Designing an antibody against a gammaproteobacterial heme-binding protein

How does one antibody accommodate both charge and grease? This site on a heme-binding protein from Gammaproteobacteria sets a helix bearing acidic side chains beside small hydrophobic residues and the end of the chain. Polar groups need partners when they lose water, while nonpolar surfaces need a close fit. All structures and binding outcomes here are a model's predictions, not measurements.

Target sequence: MKQKSVITLDDAHAILDAAQKEAESQGWNVAIAVVDDGGHLVALRRLDGCAPMGSYVATEKARSAALGGKETQAFEDMINGGRAAFLSVPELKATMTGGVPVMVDGQLAGAVGVSGVKPDQDAQTAKAGVASVTG

Starting antibody Fv: VH: QVQLKESGPGLVAPSQSLSITCTVSGFSLTYAGVHWVRQPPGKGLEWLGVIVYDGGTRYNSALMSRLSINRDNSKSQVFLKLNSLQTDDTAIYYCARLKLLGVRALAYWGQGTLVTVSA VL: DIQMTQSPASLSASVGETVTITCRASENVKKYLAWYQHKQGKSPQLLVYNADKLLEGVPSRFSGSGSGTQFSLKINSLQPEDFGSYYCQHNFGLPYTFGGGTKLEIK

In silico complex, binder last:
């Protein structure tokens, strides 16, 4: 039986605080979701000015990053590069840039999803959150 | 277990460039960033910069025109480069890493390497 | 960059005394503040994270407090091994910044 680190609620708040600080510094109105290593929501923050759909999209980007073990940009690039069959992968509902996994000692500890601005800006915000717990 | 070790030139002349290598073990650079900190003689700790897990860098604003940080993930090495050296760049240089989940602060430090900038 | 102003710059105290070191941030850093001990010839050592949490293995005579822009490190019943320099550091986003340091000397 392997042991692994997983995020706690306190870690999720640190991620949310760092991602929000990045978004505010850029003037971006986003939703930020943090999921555990199973892809289950731990915490969500939707900044004022982000549409309500952003809460759901951010959550699904985070879930997709956790389940796929990769940034969701990789899934988007694969599909846009011509592998449309990847759309049939079960349980991956948001294969759009803005989901970023949190990795500790090579193991998935959780993931972050951001929605509300351009794809690269969503990812930048998510990565600011991840850096708060990985450096 | 997480370990970091700095290797530097010792003595460097002014106006030249400083290169220091941080060799890490017990973790992958693709999952955790490496920070650089220095302490000039008789002065306090100064944060220099970081290369984060995804290869992005951020620098101390006062030094960013002269400073770069790069890495070679396959060799588990991070490189600090400081150009246009001045005598006040004399310091002990450290690399460090966060203790990740729960703590999220610089808990792992190298032993430090002294770099003297002198003619 | 967020600036950290630390006081006092130096402090003399006797074994058994209680001392307090303070740190002020130029912006709200919430709880994202750490304290380090740095003895000459050694690497810095993390003592306190998240403003008031002791790292495992750090003696309970150390305690941190504060949030926002005002923080303190308290050392009760000073021991001979506690003399050295102390630094605060915010870690609320990049870049990080250290305080100027406090040198704690034996009286």
């Amino acid at each position: 039986m392997k042991q692994k680190s997983v995020i706690t609620l306190d870690d999720a708040h640190a991620i949310l605080d760092a991602a929000q600080k990045e978004a505010e510094s850029q003037g971006w109105n986003v939703a930020i979701a943090v999921v555990d290593d199973g892809g289950h929501l731990v915490a969500l923050r939707r900044l004022d000015g982000c549409a309500p759909m952003g809460s759901y999209v951010a959550t699904e980007k985070a879930r997709s990053a956790a389940l796929g073990g990769k940034e969701t940009q990789a899934f988007e690039d694969m599909i846009n590069g011509g592998r449309a069959a990847f759309l049939s992968v079960p349980e991956l509902k948001a294969t759009m840039t803005g989901g970023v996994p949190v990795m500790v000692d090579g193991q998935l500890a959780g993931a972050v999803g951001v929605s509300g601005v351009k794809p690269d800006q969503d990812a930048q915000t998510a990565k600011a959150g991840v850096a708060s717990v990985t450096g | 277990q997480v370990q970091l070790k700095e290797s530097g030139p010792g003595l460097v002349a002014p106006s030249q460039s400083l290169s220091i290598t941080c060799t890490v073990s017990g973790f992958s650079l693709t999952y955790a960033g490496v920070h650089w900190v220095r302490q000039p003689p008789g002065k306090g700790l100064e944060w220099l910069g970081v290369i984060v897990y995804d290869g992005g860098t951020r620098y101390n604003s006062a030094l960013m025109s002269r400073l770069s940080i790069n890495r070679d993930n396959s060799k588990s090495q991070v490189f600090l480069k400081l150009n246009s050296l001045q005598t006040d760049d004399t310091a002990i240089y450290y690399c460090a890493r966060l203790k990740l989940l729960g703590v999220r602060a610089l808990a792992y430090w190298g032993q430090g390497t002294l770099v003297t900038v002198s003619a | 960059d967020i600036q950290m102003t630390q006081s006092p710059a130096s402090l003399s105290a006797s074994v058994g005394e209680t001392v307090t070191i303070t740190c002020r941030a130029s912006e709200n850093v919430k709880k994202y503040l750490a304290w380090y001990q740095h003895k000459q010839g050694k690497s810095p050592q993390l003592l306190v994270y998240n403003a008031d949490k002791l790292l495992e293995g750090v003696p309970s005579r150390f305690s941190g407090s504060g949030s926002g822009t005002q923080f303190s490190l308290k050392i009760n019943s000073l021991q001979p091994e506690d003399f050295g320099s102390y630094y605060c550091q915010h870690n609320f986003g990049l870049p990080y910044t250290f305080g100027g340091g406090t040198k704690l000397e034996i009286k």

Numbering runs sequentially along each chain. Antibody residues are marked heavy or light, and all others belong to the target. Initially, CDR-L1 faces the acidic helix, CDR-H2 meets the target's C-terminal end, and CDR-H3 spans both. Each step makes one replacement in the incumbent, the best design so far.

1. Problem: Evaluate the effect of light F92Y on affinity. Solution: No discernible effect is predicted, so the incumbent stays. In CDR-L3, phenylalanine rests against Asp17 and Lys21. Tyrosine keeps only the Lys21 contact, and its hydroxyl finds no hydrogen-bond partner on the target.

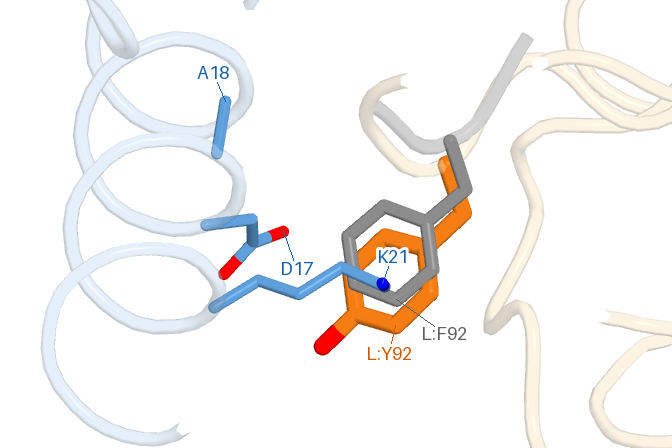
Light F92Y, with the old side chain gray, the new one orange, and target Asp17, Ala18 and Lys21 blue. Each close-up shows one of several predicted models, with close polar atoms joined by dashes; the discussion ignores those that don't recur across predictions.

2. Problem: Explain what light Y32V does to binding. Solution: It greatly impairs predicted binding and is discarded. This CDR-L1 tyrosine lies against Ala14 and Asp17 and hydrogen-bonds to the latter. Valine, short and without a hydroxyl, makes no lasting contact. Heavy Arg104 also loses its salt bridges to Asp10 and Asp11.

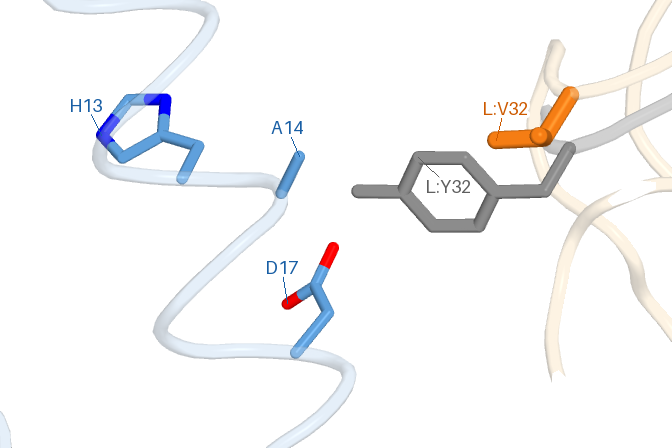
Light Y32V beside target His13, Ala14 and Asp17.

3. Problem: Determine whether binding rises after heavy V52L. Solution: Yes, predicted binding rises, giving a new incumbent. In CDR-H2, valine touches Gly135, whereas leucine also reaches Ala131. The longer nonpolar side chain probably fills the space over these small residues better.

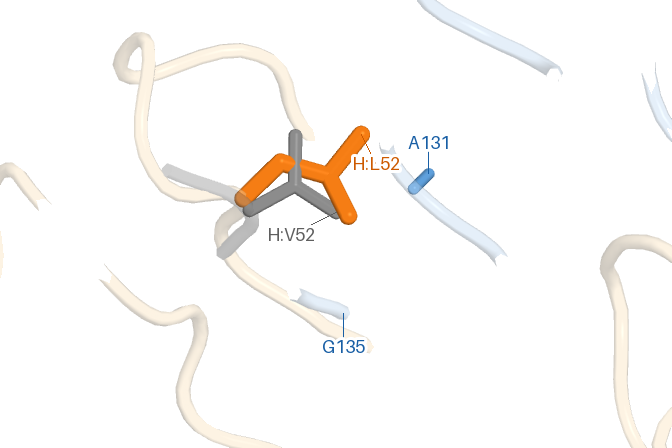
Heavy V52L beside target Ala131 and Gly135.

4. Problem: What happens to binding with light G93S? Solution: It gets weaker in the model, so glycine stays. This CDR-L3 glycine only grazes Lys21. Serine presses against it, and light Glu27 gains a salt bridge to the same lysine. However, heavy Leu101 leaves Ser5 and Val6, and heavy Arg104 loses Asp10, suggesting that a local gain unsettles the wider fit.

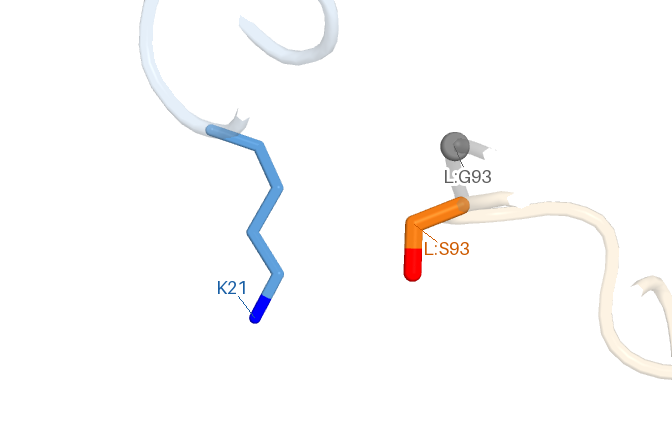
Light G93S beside target Lys21.

5. Problem: Evaluate how light Y32D affects affinity. Solution: Predicted affinity decreases sharply, and the incumbent stands. Aspartate keeps none of tyrosine's contacts with Ala14 and Asp17, and heavy Arg104 again loses Asp10. Repulsion from the acidic helix may contribute, but neutral valine also fares badly, so the missing tyrosine is the simpler explanation.

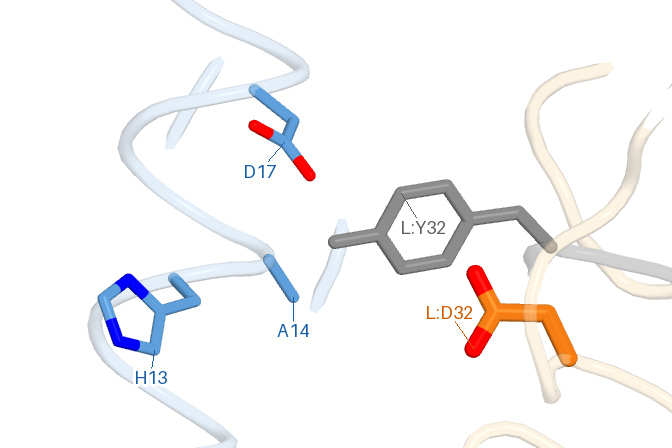
Light Y32D beside target His13, Ala14 and Asp17.

6. Problem: Explain what heavy Y53D does to binding. Solution: It leaves computed binding about the same and is not kept. This CDR-H2 position trades contact with Val130 for a hydrogen bond to Thr134, while heavy His35 gains one to the Gly135 backbone. The polar gains plausibly offset the nonpolar loss.

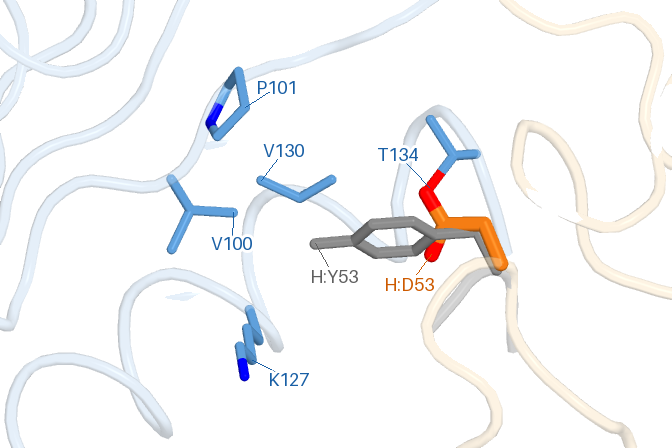
Heavy Y53D among target Val100, Lys127, Val130 and Thr134.

7. Problem: Determine whether light Y32T raises binding. Solution: No, predicted binding falls steeply, and tyrosine stays. Threonine offers a hydroxyl but holds neither Ala14 nor Asp17, presumably for lack of reach. Both heavy Arg104 and light Lys31 lose their salt bridges to Asp10.

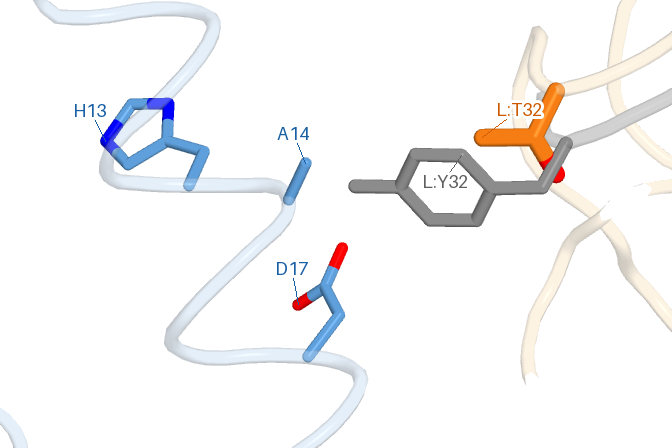
Light Y32T beside target His13, Ala14 and Asp17.

8. Problem: What happens if we go with light G93N? Solution: Modelled binding gets much weaker, and the replacement is dropped. Like serine, asparagine leans on Lys21 more than glycine does, but now heavy Arg104 loses both Asp10 and Asp11. The loop may need glycine's small size or backbone freedom to seat the antibody.

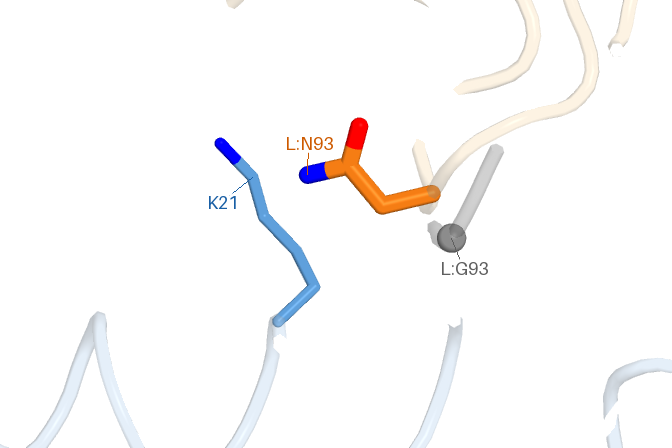
Light G93N beside target Lys21.

9. Problem: Evaluate light Y32V again, now alongside heavy Leu52. Solution: Predicted affinity again decreases sharply, so the incumbent holds. Valine gives up Ala14 and Asp17, and Asp10 loses its bridges to heavy Arg104 and light Lys31. A better fit at the target's C-terminal end apparently cannot compensate.

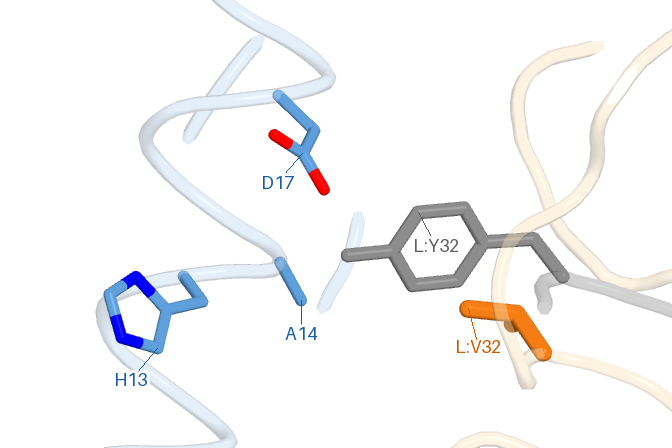
Light Y32V with target His13, Ala14 and Asp17.

10. Problem: Explain what heavy L100Q does to binding. Solution: It enhances predicted binding and is carried forward. In CDR-H3, leucine contacts Val104, Val133 and Thr134. Glutamine gives up Val104, keeps the others, and hydrogen-bonds to the Thr134 backbone. Backbone groups at a helix end often lack partners, so satisfying one may outweigh the lost hydrophobic contact.

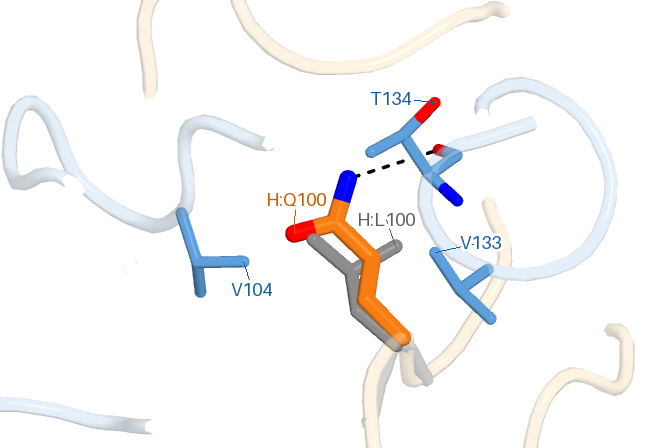
Heavy L100Q beside target Val104, Val133 and Thr134.

11. Problem: Determine whether binding rises after light P95V. Solution: Yes, it is predicted to rise, and this design becomes the incumbent. Neither residue at this CDR-L3 position holds the target, so the effect appears indirect. Neighbouring light Leu94 now reaches Ala128 and Ala131, and heavy Tyr53 gains Ala131, although heavy Asp54 loses a salt bridge to Lys127 and heavy Gln100 leaves Val133. Removing proline's constraint may let the loop settle against the helix.

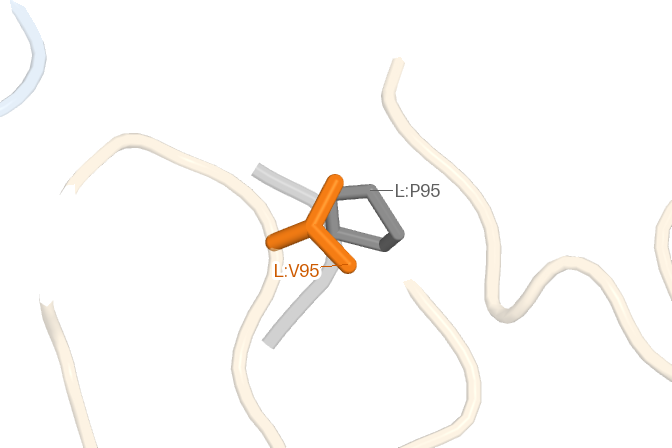
Light P95V, with no target residue near enough to be drawn.

12. Problem: What happens to binding with heavy G102L? Solution: Very little in the prediction, so glycine stays. This CDR-H3 position hydrogen-bonds to Asp11 through its backbone, which leucine does too, without adding a side-chain contact. Next door, heavy Leu101 loses Ile7 but gains a backbone hydrogen bond with Val133.

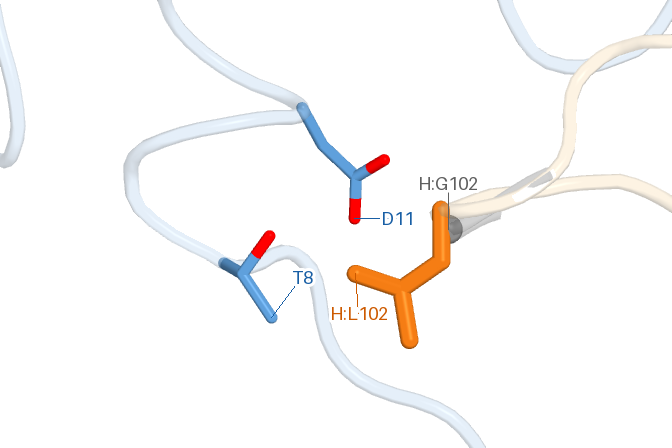
Heavy G102L beside target Thr8 and Asp11.

13. Problem: Evaluate the effect of light K31Y on affinity. Solution: Computed affinity shows no clear change, and the incumbent remains. The CDR-L1 lysine forms a salt bridge with Asp10, while tyrosine offers it a hydrogen bond instead. Positive charge seems dispensable at this position.

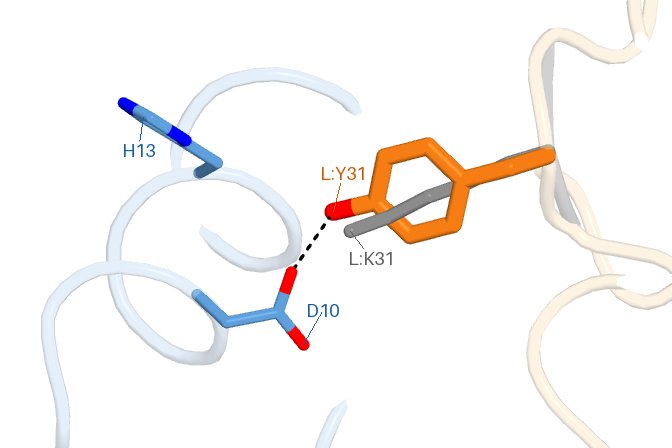
Light K31Y beside target Asp10 and His13.

14. Problem: Explain what heavy L52F does to binding. Solution: It leaves predicted binding essentially unchanged, so leucine stays. Both side chains cover Ala131 and Gly135, and the extra bulk reaches nothing new. Elsewhere, heavy Tyr53 loses a backbone hydrogen bond with Gly135, while heavy Arg58 gains a salt bridge to Glu22.

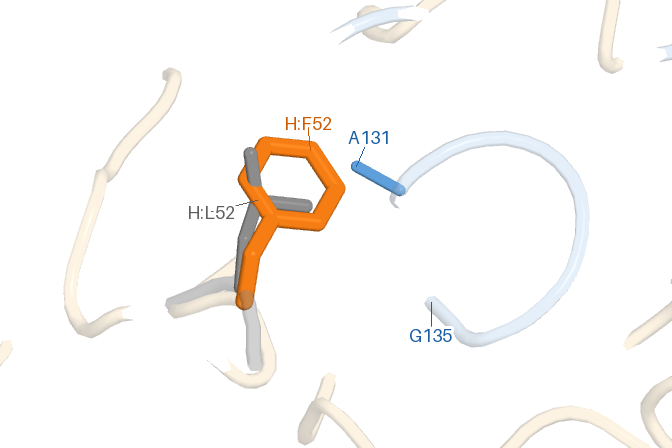
Heavy L52F beside target Ala131 and Gly135.

15. Problem: Determine whether light K31S raises binding. Solution: No, modelled binding stays flat, and lysine is retained. Serine abandons the Asp10 salt bridge and makes no stable contact of its own. That bridge may be worth little, or the one gained between heavy Arg58 and Glu22 may compensate.

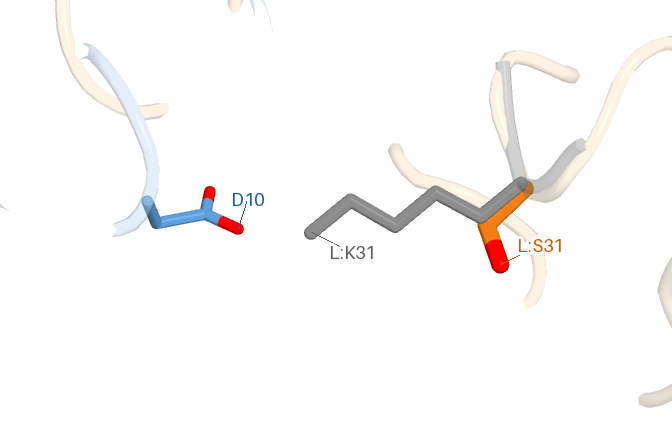
Light K31S beside target Asp10.

16. Problem: What happens if we go with light Y32S? Solution: Binding is predicted to weaken, and the incumbent stands. Serine loses Ala14 and Asp17, and heavy Arg104 once more parts from Asp10. As with threonine, a hydroxyl on a short side chain seems no substitute for one on a ring.

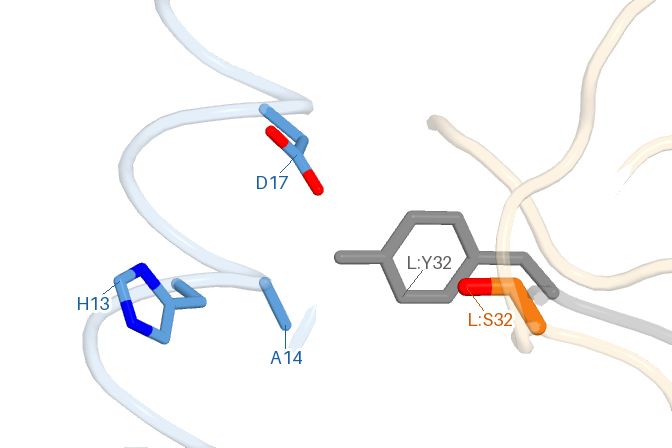
Light Y32S beside target His13, Ala14 and Asp17.

17. Problem: Evaluate how heavy Y53F affects affinity. Solution: No discernible effect is predicted, so tyrosine stays. Phenylalanine preserves the contacts with Val130 and Ala131 and the backbone hydrogen bond with Gly135, and also touches Val100 and Lys127. The hydroxyl appears unnecessary, and the added contacts bring no evident benefit.

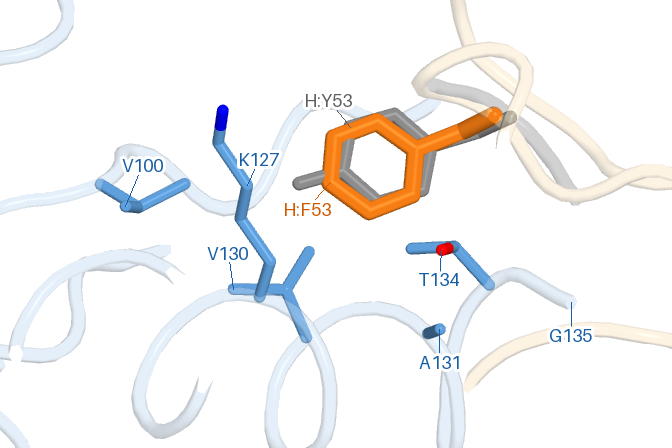
Heavy Y53F among target Val100, Lys127, Val130, Ala131 and Gly135.

The best design combines heavy V52L/L100Q with light P95V. Its predicted binding is far better than that of the starting antibody, and its interface is modelled with confidence.

Final antibody Fv: VH: QVQLKESGPGLVAPSQSLSITCTVSGFSLTYAGVHWVRQPPGKGLEWLGVILYDGGTRYNSALMSRLSINRDNSKSQVFLKLNSLQTDDTAIYYCARLKQLGVRALAYWGQGTLVTVSA VL: DIQMTQSPASLSASVGETVTITCRASENVKKYLAWYQHKQGKSPQLLVYNADKLLEGVPSRFSGSGSGTQFSLKINSLQPEDFGSYYCQHNFGLVYTFGGGTKLEIK

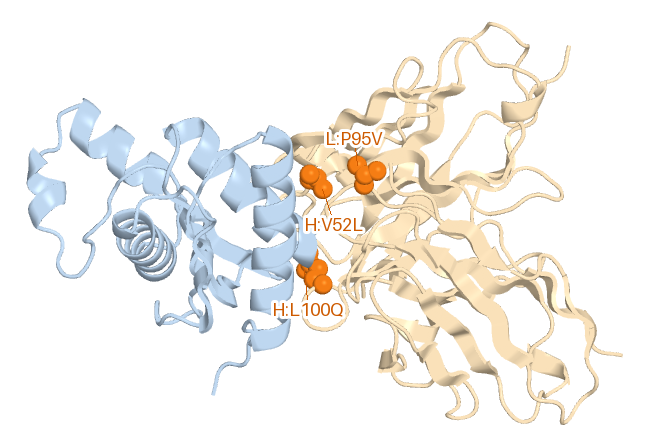
The final complex, with the target pale blue, the antibody pale orange, and the heavy V52L/L100Q and light P95V side chains as orange spheres.

What, then, does this target want? Along the acidic helix, the predictions favor light Tyr32, whose ring and hydroxyl can serve Ala14 and Asp17 together, and a positive heavy Arg104 paired with Asp10 and Asp11. Every losing step breaks that arginine's bridge to Asp10, although the arginine itself is never replaced, so its importance is inferred.

At the C-terminal helix, they favor a nonpolar side chain larger than valine at heavy 52, glutamine as a partner for the target backbone at heavy 100, and valine over proline at light 95, which appears to bring light Leu94 onto the target. Heavy Leu101 supplies further hydrophobic contact, though no step tests it.

Light 31 and 92 and heavy 53 and 102 tolerate the replacements tried without gaining from them. The predictions argue against short side chains at light 32 and against exchanging light Gly93 for serine or asparagine, even though both make closer contact with the target.